# Antibody substitutions against Mini-ribonuclease 3

The starting design is an antibody Fv modelled against a largely helical patch of Mini-ribonuclease 3 from Fusobacteriaceae.

Target sequence: MVSINLKETNGLVLAYLGDSVWETYVREYFVLKGFNLRNLNNNVVKHVNAKAQSEILKKILPEVDEKYLQIINKAKNGNIKSFPQTCTVMEYREATGFEAYIAALYIDGEIEKIKGIIKNNIG

Starting design: VH: QVQLVQSGAEVKKPGSSVKVSCKASGGDFNDDLLHWVRQAPGQGLEWMGGIFLLLGRIDYNQRFKGRVTITADESTSTAYMELSSLRSEDTAVYYCARILRPSDPYNRRGYWGQGTLVTVSS VL: DIVMTQTPLSLSVTPGQPASISCRSSQSLVGFNGYTLLHWYLQKPGQSPQLLIYFVSNRASGVPDRFSGSGSGTDFTLKISRVEAEDVGVYYCMQTLQYSLTFGQGTKLEIK

Backbone model:
């Protein structure tokens, strides 16, 4: 299997992948808690939006390895066209950086770190 | 050798502002967590705020109610902390500090500036 | 905020005798990477704080092996096997799990 090159992949492209990865593991977390479909959706949407992701990034920054800080910064500073009116431009940029970070962890096989972030910040 | 060198002691009147500088040497200013911590005479340590230059993140302790402003000048490797609307209880030694990260490859173990005494009196 | 509670707040120790300082956090200090983000600092008289122990049990560079740290989760201990005159000062535990740093109240160590 050809792996994605973190250093050569556009930060917004990584964030695109990370959006799906983050939601996958957040959904898994709430499925494992036994939520029905309605409660699953209600709980998941609270944690996958840009404002929530921005807050989580703030909390985890002290533990982020230097390798991934550059990836976060690259994605955060990408050329955005628009953003949801439910958050600030800074919150959206930070969420994009967070998603790029999640993508990078996923690509590097660091799934337990993704689950750890969920456990410490959602559960 | 990495060092944090702070500006000199200041005497201020209540209601005024103070701006303390913290100059980093060693060329790693951008990728450090830099914090401001104060210590009133005979008291413990109180976190004031911090800046993470690489990501442009600045956070403040809400106890200061917006009186603290943290800035940095990358070209001079200098961080600044400004405390406004000074009160007598703001008399303290003010420190800048670099804090350990789990993955710091240079084995940086956290070190502090020499401290800046700010005395607020009539 | 994570509350850090140190005991005792003051210690008076005969040179050559052991000393022990406890630090308790209001929540687990285990981060998502598996590190426990608890550190110990010594502030000698007239000096700025200096790092003594990081990640619970690792001695900082230049720290004598008479200093040791232990603990897990929320309960941590700093030990000095044989106190020397140069160990006088105030000892602080500090957590870095959150960006908003918090410290124990400090433990003042004096020589009898």
């Amino acid at each position: 299997m050809v792996s994605i090159n973190l250093k050569e992949t556009n930060g917004l492209v990584l964030a695109y992948l990370g959006d799906s990865v983050w939601e996958t593991y957040v959904r898994e977390y709430f499925v494992l808690k036994g939520f029905n479909l309605r409660n699953l959706n209600n709980n998941v949407v609270k944690h996958v939006n840009a404002k929530a992701q921005s807050e989580i990034l703030k909390k985890i920054l002290p533990e982020v390895d230097e390798k991934y800080l550059q990836i976060i910064n690259k994605a955060k500073n990408g050329n955005i066209k628009s953003f949801p009116q439910t958050c600030t431009v800074m919150e959206y940029r930070e969420a994009t950086g967070f998603e790029a970070y999640i993508a990078a962890l996923y690509i590097d096989g660091e799934i337990e770190k993704i689950k750890g972030i969920i456990k410490n910040n959602i559960g | 050798q990495v060092q944090l060198v702070q500006s000199g002691a200041e005497v201020k009147k209540p209601g005024s502002s103070v701006k303390v500088s913290c100059k980093a040497s060693g060329g790693d200013f951008n990728d450090d967590l830099l914090h401001w911590v104060r210590q009133a005479p005979g008291q413990g340590l109180e976190w004031m705020g911090g800046i993470f230059l690489l990501l442009g993140r600045i956070d403040y302790n809400q106890r200061f109610k917006g009186r603290v402003t943290i800035t940095a000048d990358e070209s001079t490797s200098t961080a600044y902390m400004e405390l406004s609307s000074l009160r007598s209880e703001d008399t303290a030694v003010y420190y800048c500090a670099r804090i350990l990260r789990p993955s710091d490859p240079y084995n940086r173990r956290g070190y502090w500036g020499q401290g800046t005494l700010v005395t607020v009196s009539s | 905020d994570i509350v850090m509670t140190q005991t005792p707040l003051s210690l008076s120790v005969t040179p050559g005798q052991p000393a022990s300082i406890s630090c308790r956090s209001s929540q687990s200090l285990v981060g998502f990477n598996g590190y426990t983000l608890l550190h110990w600092y010594l502030q000698k008289p007239g000096q700025s704080p200096q790092l003594l122990i990081y990640f619970v049990s690792n001695r900082a560079s230049g720290v004598p092996d008479r200093f040791s740290g232990s603990g897990s989760g929320t309960d941590f201990t700093l030990k000095i096997s044989r106190v020397e005159a140069e160990d006088v000062g105030v000892y602080y535990c500090m957590q870095t799990l959150q960006y908003s740093l918090t410290f124990g109240q400090g433990t003042k160590l004096e020589i009898k």

Numbering runs sequentially along each chain and follows no antibody scheme. Binder residues are labelled heavy or light.

CDR-H2 lays heavy F52, L54 and L55 across the target surface around L61, L69 and I72, while heavy R57 and D59 form salt bridges with target E94 and K58, respectively. CDR-H1 sits near target P62 and E66. CDR-H3 and CDR-L1 meet at target E63, and light F32 reaches toward target I60, Y101 and I117.

All structures and binding effects described here are computed predictions, not laboratory measurements.

## Heavy P102R + light N33D

Q: Heavy P102 rests against target E63. Light N33 hydrogen-bonds with target E63 and K113. What is the predicted effect of heavy P102R + light N33D on binding?

A: Negative, and strongly so. The mutant cannot be placed reliably on the target, so the starting design remains the current lead. Aspartate may be repelled by target E63, or losing proline may loosen CDR-H3, but the pair does not separate these possibilities.

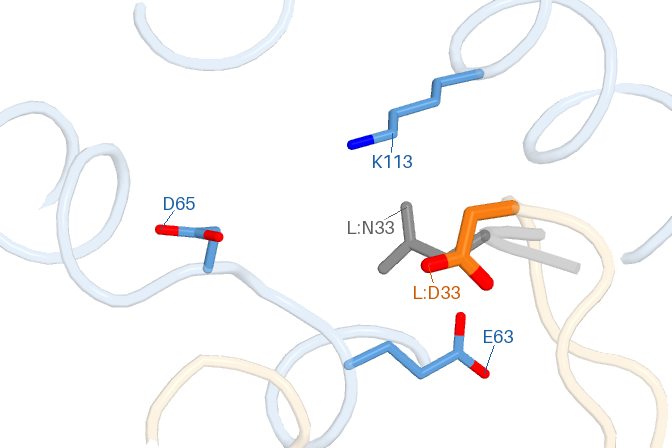
Light N33D beside target E63, D65 and K113, with the old side chain in gray, the new one in orange and target residues in blue. The close-ups each come from a single predicted structure, whose polar contacts are dashed; the text follows the consensus of the predictions, so the two can differ.

## Heavy R57K + light G31S

Q: Heavy R57 forms a salt bridge with target E94 but also lies against the like-charged target K58. Light G31 grazes target E63 and N120. Does heavy R57K + light G31S leave predicted binding better or worse than the current lead's?

A: Far worse, with no dependable arrangement of the complex. Lysine keeps the charge but has less reach, and serine restricts a backbone that glycine leaves free. Either could be responsible.

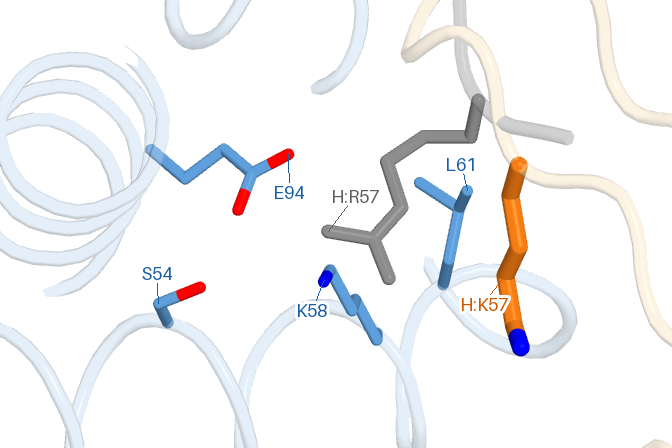
Heavy R57K with target S54, K58, L61 and E94.

## Light F32N

Q: Light F32 nestles among target I60, E63, Y101, K113, G116 and I117, and its backbone hydrogen-bonds to that glutamate. Were the binder to carry light F32N, how would it fare?

A: It is predicted to fare far worse than the current lead, and its placement becomes uncertain. Small, polar asparagine probably cannot replace an aromatic ring on this largely nonpolar patch.

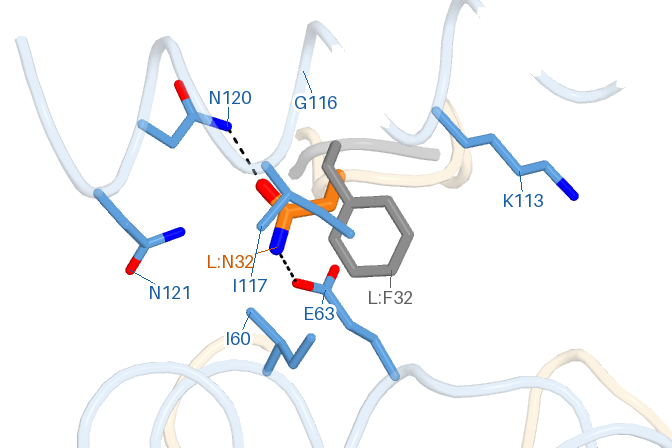
Light F32N among target I60, E63, K113, G116 and I117.

## Heavy L55E

Q: Heavy L55 touches target L61, I72 and N73, and its backbone hydrogen-bonds to target K76. True or false: heavy L55E is expected to outperform the current lead.

A: False, it is expected to underperform badly. No trustworthy binding mode emerges. Although target K76 offers a positive charge nearby, burying a carboxylate against leucine and isoleucine likely costs too much.

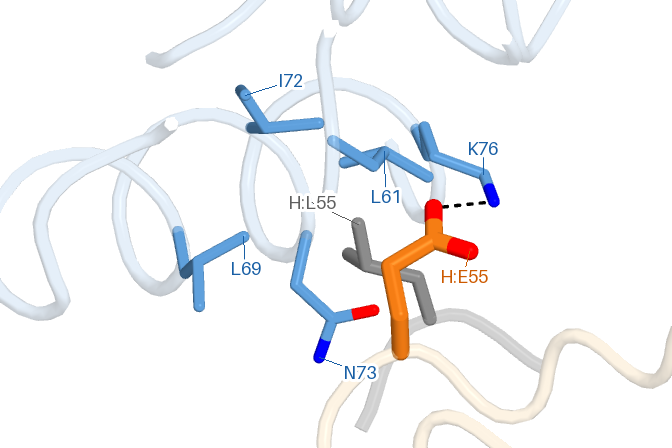
Heavy L55E with target L61, L69, I72, N73 and K76.

## Heavy D31T + heavy F52L

Q: Heavy D31 sits close to another acid, target E66. Heavy F52 lies against target L61 and L69. What is the computed effect of heavy D31T + heavy F52L on binding?

A: Positive, by a wide margin, and this mutant becomes the current lead. Heavy T31 settles against target E66 and L69, while heavy L52 keeps the phenylalanine's partners. Target L61 gains contact with light Y99 and loses it with heavy L55, and heavy D28 now lies near target E66.

Threonine may ease local charge repulsion, and leucine may fit the hydrophobic surface more comfortably. Neither can be credited alone.

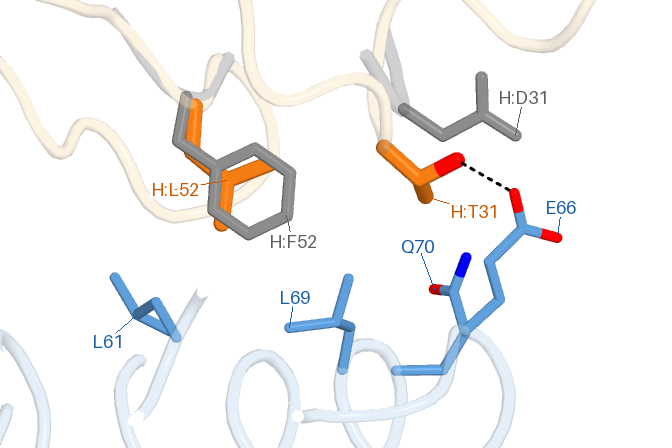
Heavy D31T + heavy F52L with target L61, E66, L69 and Q70.

## Light N33T

Q: Light N33 hydrogen-bonds to target K113 and the backbone of target E63, and its own backbone also bonds to that glutamate. Does light N33T make modelled binding better or worse than the current lead's?

A: Better, so it is carried forward. Light T33 keeps the bond from its backbone, presses against target E63 and hydrogen-bonds to its side chain. The position loses contact with target K113, and the salt bridge between heavy D59 and target K58 also goes. A compact hydroxyl donor seems to suit the glutamate well enough to outweigh those losses.

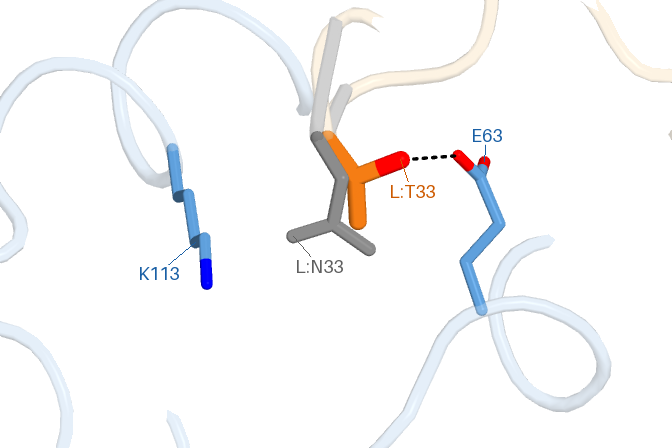
Light N33T with target E63 and K113.

## Light G31L

Q: Light G31 makes only glancing contact with target E63 and N120. Were the binder to carry light G31L, how would it compare with the current lead?

A: The prediction is far worse, with no convincing fit to the target. Leucine may be too bulky here, or CDR-L1 may need glycine's flexibility to present the neighbouring light F32 and T33.

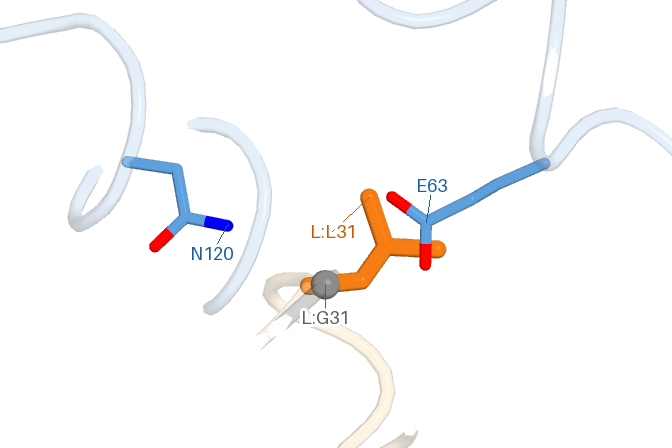
Light G31L laid onto the earlier design's pose, beside target E63 and N120.

## Light L97D

Q: Light L97, in CDR-L3, just brushes target K59, P62 and E63. True or false: light L97D would beat the current lead in predicted binding.

A: False, it falls far short. Light D97 holds no consistent contact with the target. Elsewhere, heavy D28 and the heavy L54 backbone gain hydrogen bonds to target Q70 and K76, respectively, and heavy R101 meets target P62. These gains do not explain the result. An acid near target E63 may be unfavorable, or the leucine may support the surrounding loops.

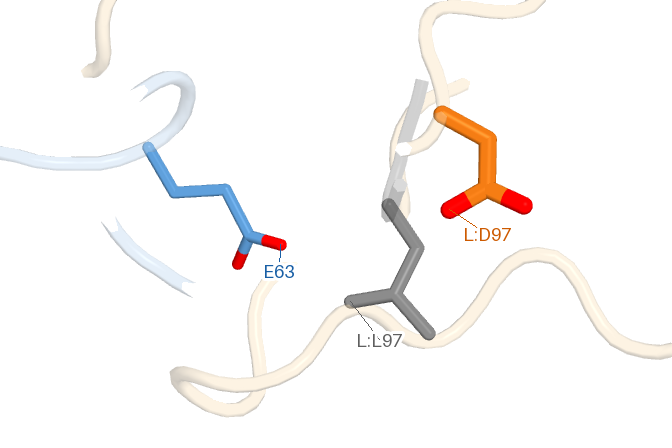
Light L97D with target E63.

## Heavy R57W

Q: Heavy R57 now leans on target K58 and L61 while keeping its salt bridge to target E94. What effect is heavy R57W predicted to have on binding?

A: Positive, and the mutant takes over as the current lead. Heavy W57 lies against target K58 and L61 without the salt bridge. Its broad, neutral ring plausibly covers the leucine and the lysine's hydrocarbon stem while removing the repulsion between positive charges.

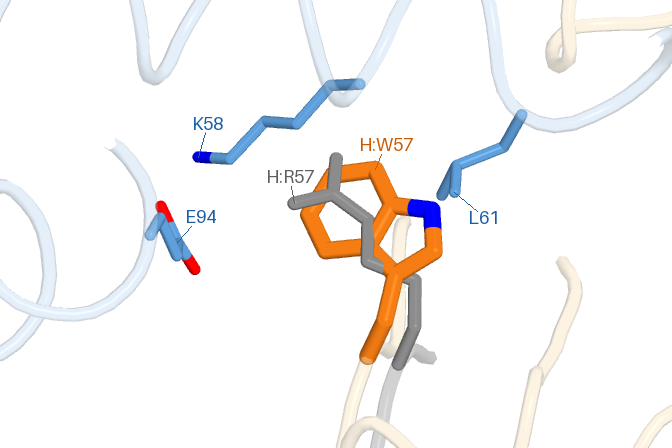
Heavy R57W with target K58, L61 and E94.

## Light Y99W

Q: In the current lead, light Y99 of CDR-L3 only skims target K58 and P62. Does light Y99W leave computed binding better or worse?

A: Neither; it looks about equal, and tyrosine stays. Light W99 contacts target L61 and P62 and hydrogen-bonds to the backbone of target K58. Heavy W57 also reaches target L57, but heavy R101 loses a hydrogen bond to the backbone of target V64. The gains and the loss may cancel.

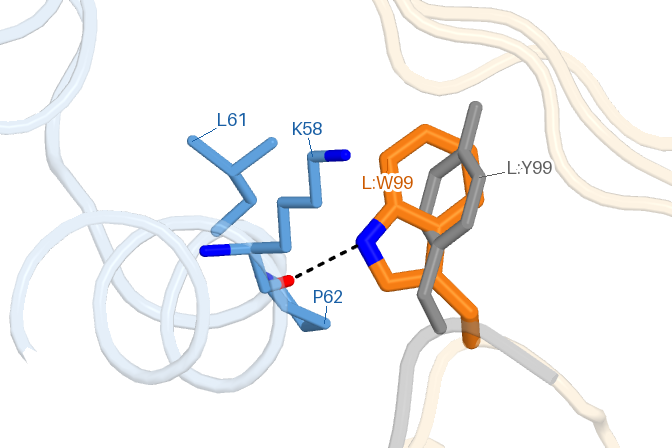
Light Y99W with target K58, L61 and P62.

## Heavy L52F + light V30H

Q: Heavy L52 now touches target L61, and the backbone of light V30 hydrogen-bonds to target N120. How would a binder carrying heavy L52F + light V30H fare relative to the current lead?

A: It is expected to fare far worse. Light H30 keeps the backbone bond, and heavy F52 touches target L61 and L69. Heavy L33 gains target L61, and heavy W57 gains target L57 and a hydrogen bond to target E94, while heavy T31 loses target E66. The contacts offer no clear explanation, and either substitution could be the cause.

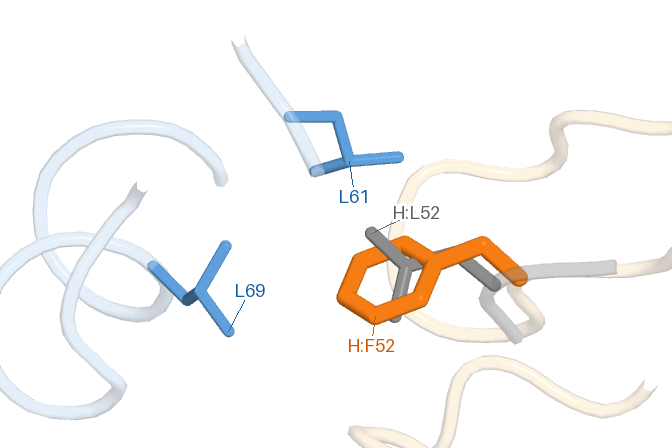
Heavy L52F with target L61 and L69.

## Heavy W57Y + light G31L

Q: Heavy W57 covers target K58 and L61, and light G31 lies at the fringe of target E63 and N120. True or false: heavy W57Y + light G31L is predicted to outperform the current lead.

A: False, it is predicted to do far worse, and the complex has no reliable geometry. Light G31L was already very damaging alone, so this mutant says little about tyrosine at heavy 57.

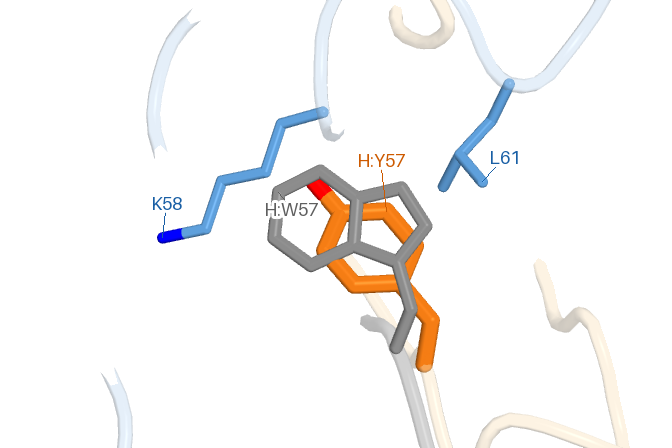
Heavy W57Y with target K58 and L61.

## Light F32P

Q: Light F32 still sits among target I60, E63, Y101, K113, G116 and I117, with its backbone bonded to the glutamate. What is the modelled effect of light F32P on binding?

A: Negative, severely so, and the binder's position is unresolved. Proline lacks both the aromatic ring and a backbone NH to donate. Since asparagine keeps that NH and also fares badly, losing the ring is the likelier shared cause.

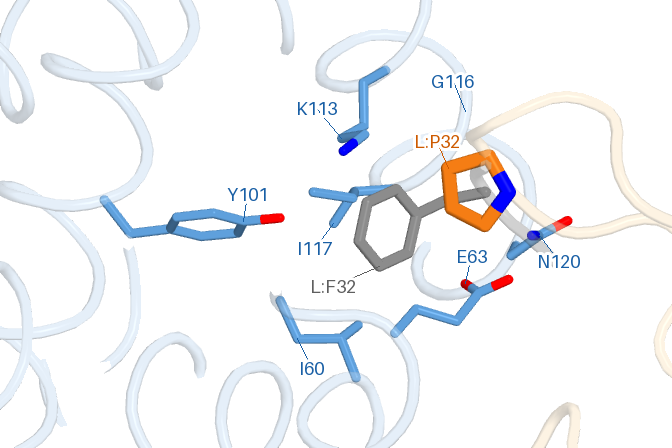
Light F32P among target I60, E63, Y101, K113, G116 and I117.

## Light G31S + light L37F

Q: Light G31 lightly touches target E63 and N120, while light L37 rests on target E63. Is predicted binding better or worse with light G31S + light L37F than with the current lead?

A: Much worse. Light S31 hydrogen-bonds to target E63, and light S31, F37 and L97 all press against it. Heavy W57 gains target L57. However, heavy P102 loses target E63, heavy T31 loses target L69, and light V30 loses its bond to target N120. Added bulk around the glutamate may displace the loops, though neither substitution is isolated.

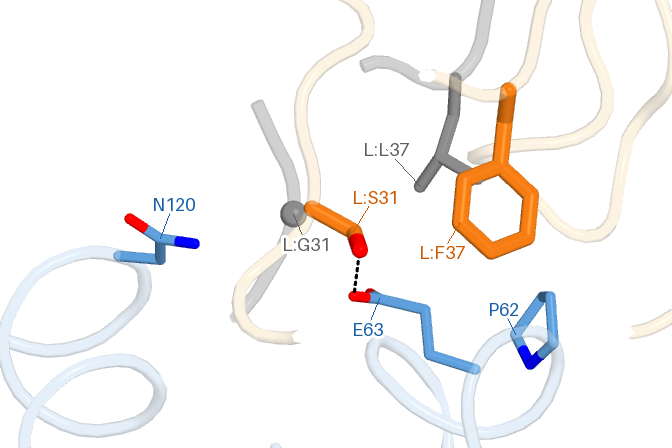
Light G31S + light L37F with target P62, E63 and N120.

## Heavy L52I + heavy L55V

Q: Heavy L52 contacts target L61. Heavy L55 contacts target I72 and N73, and its backbone bonds to target K76. Were the binder to carry heavy L52I + heavy L55V, how would it fare?

A: Worse than the current lead, by prediction. Heavy I52 only grazes target L61 and L69, and heavy V55 keeps the backbone bond but loses the side-chain packing. Both residues branch close to the backbone and may reach this surface less well than leucine, though their separate effects are unknown.

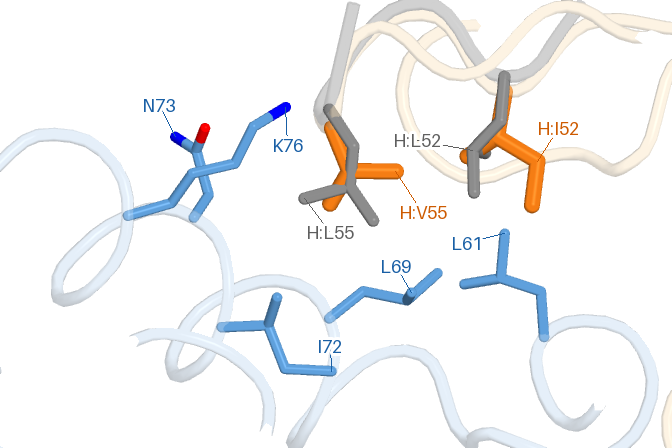
Heavy L52I + heavy L55V with target L61, L69, I72, N73 and K76.

## The final design

The best design overall carries heavy D31T + heavy F52L + heavy R57W + light N33T. It is predicted to bind far better than the start, with a confidently modelled interface.

Final sequence: VH: QVQLVQSGAEVKKPGSSVKVSCKASGGDFNTDLLHWVRQAPGQGLEWMGGILLLLGWIDYNQRFKGRVTITADESTSTAYMELSSLRSEDTAVYYCARILRPSDPYNRRGYWGQGTLVTVSS VL: DIVMTQTPLSLSVTPGQPASISCRSSQSLVGFTGYTLLHWYLQKPGQSPQLLIYFVSNRASGVPDRFSGSGSGTDFTLKISRVEAEDVGVYYCMQTLQYSLTFGQGTKLEIK

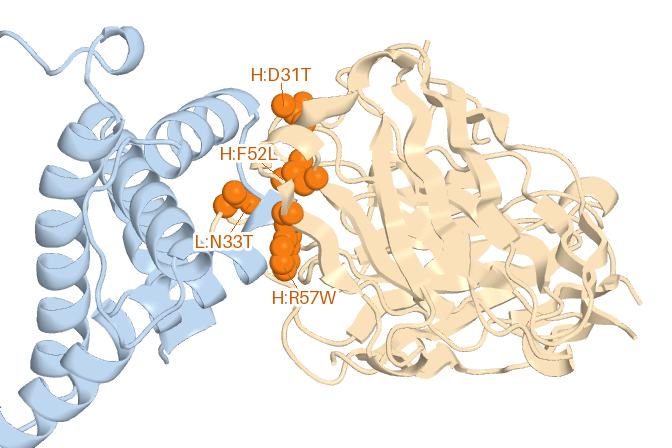
The whole final complex, with the target in pale blue, the binder in pale orange and side chains that differ from the start as orange spheres.

## What this target wants from a binder

In CDR-L1, the predictions favor phenylalanine at light 32 for the patch around target I60, Y101 and I117, flanked by glycine at light 31 and a small, neutral hydrogen-bond donor, threonine, at light 33 for target E63.

In CDR-H2, they favor hydrophobic side chains: tryptophan over arginine at heavy 57 against target K58 and L61, and leucine at heavy 55 against target I72. Leucine at heavy 52 and neutral threonine at heavy 31, beside target E66, also appear preferred, although that evidence comes only from paired substitutions.

They argue against removing the light 32 ring, adding bulk at light 31, and placing acids at heavy 55 or light 97. Extra contacts alone do not ensure better predicted binding, and a salt bridge can be worth trading for a neutral side chain that fits.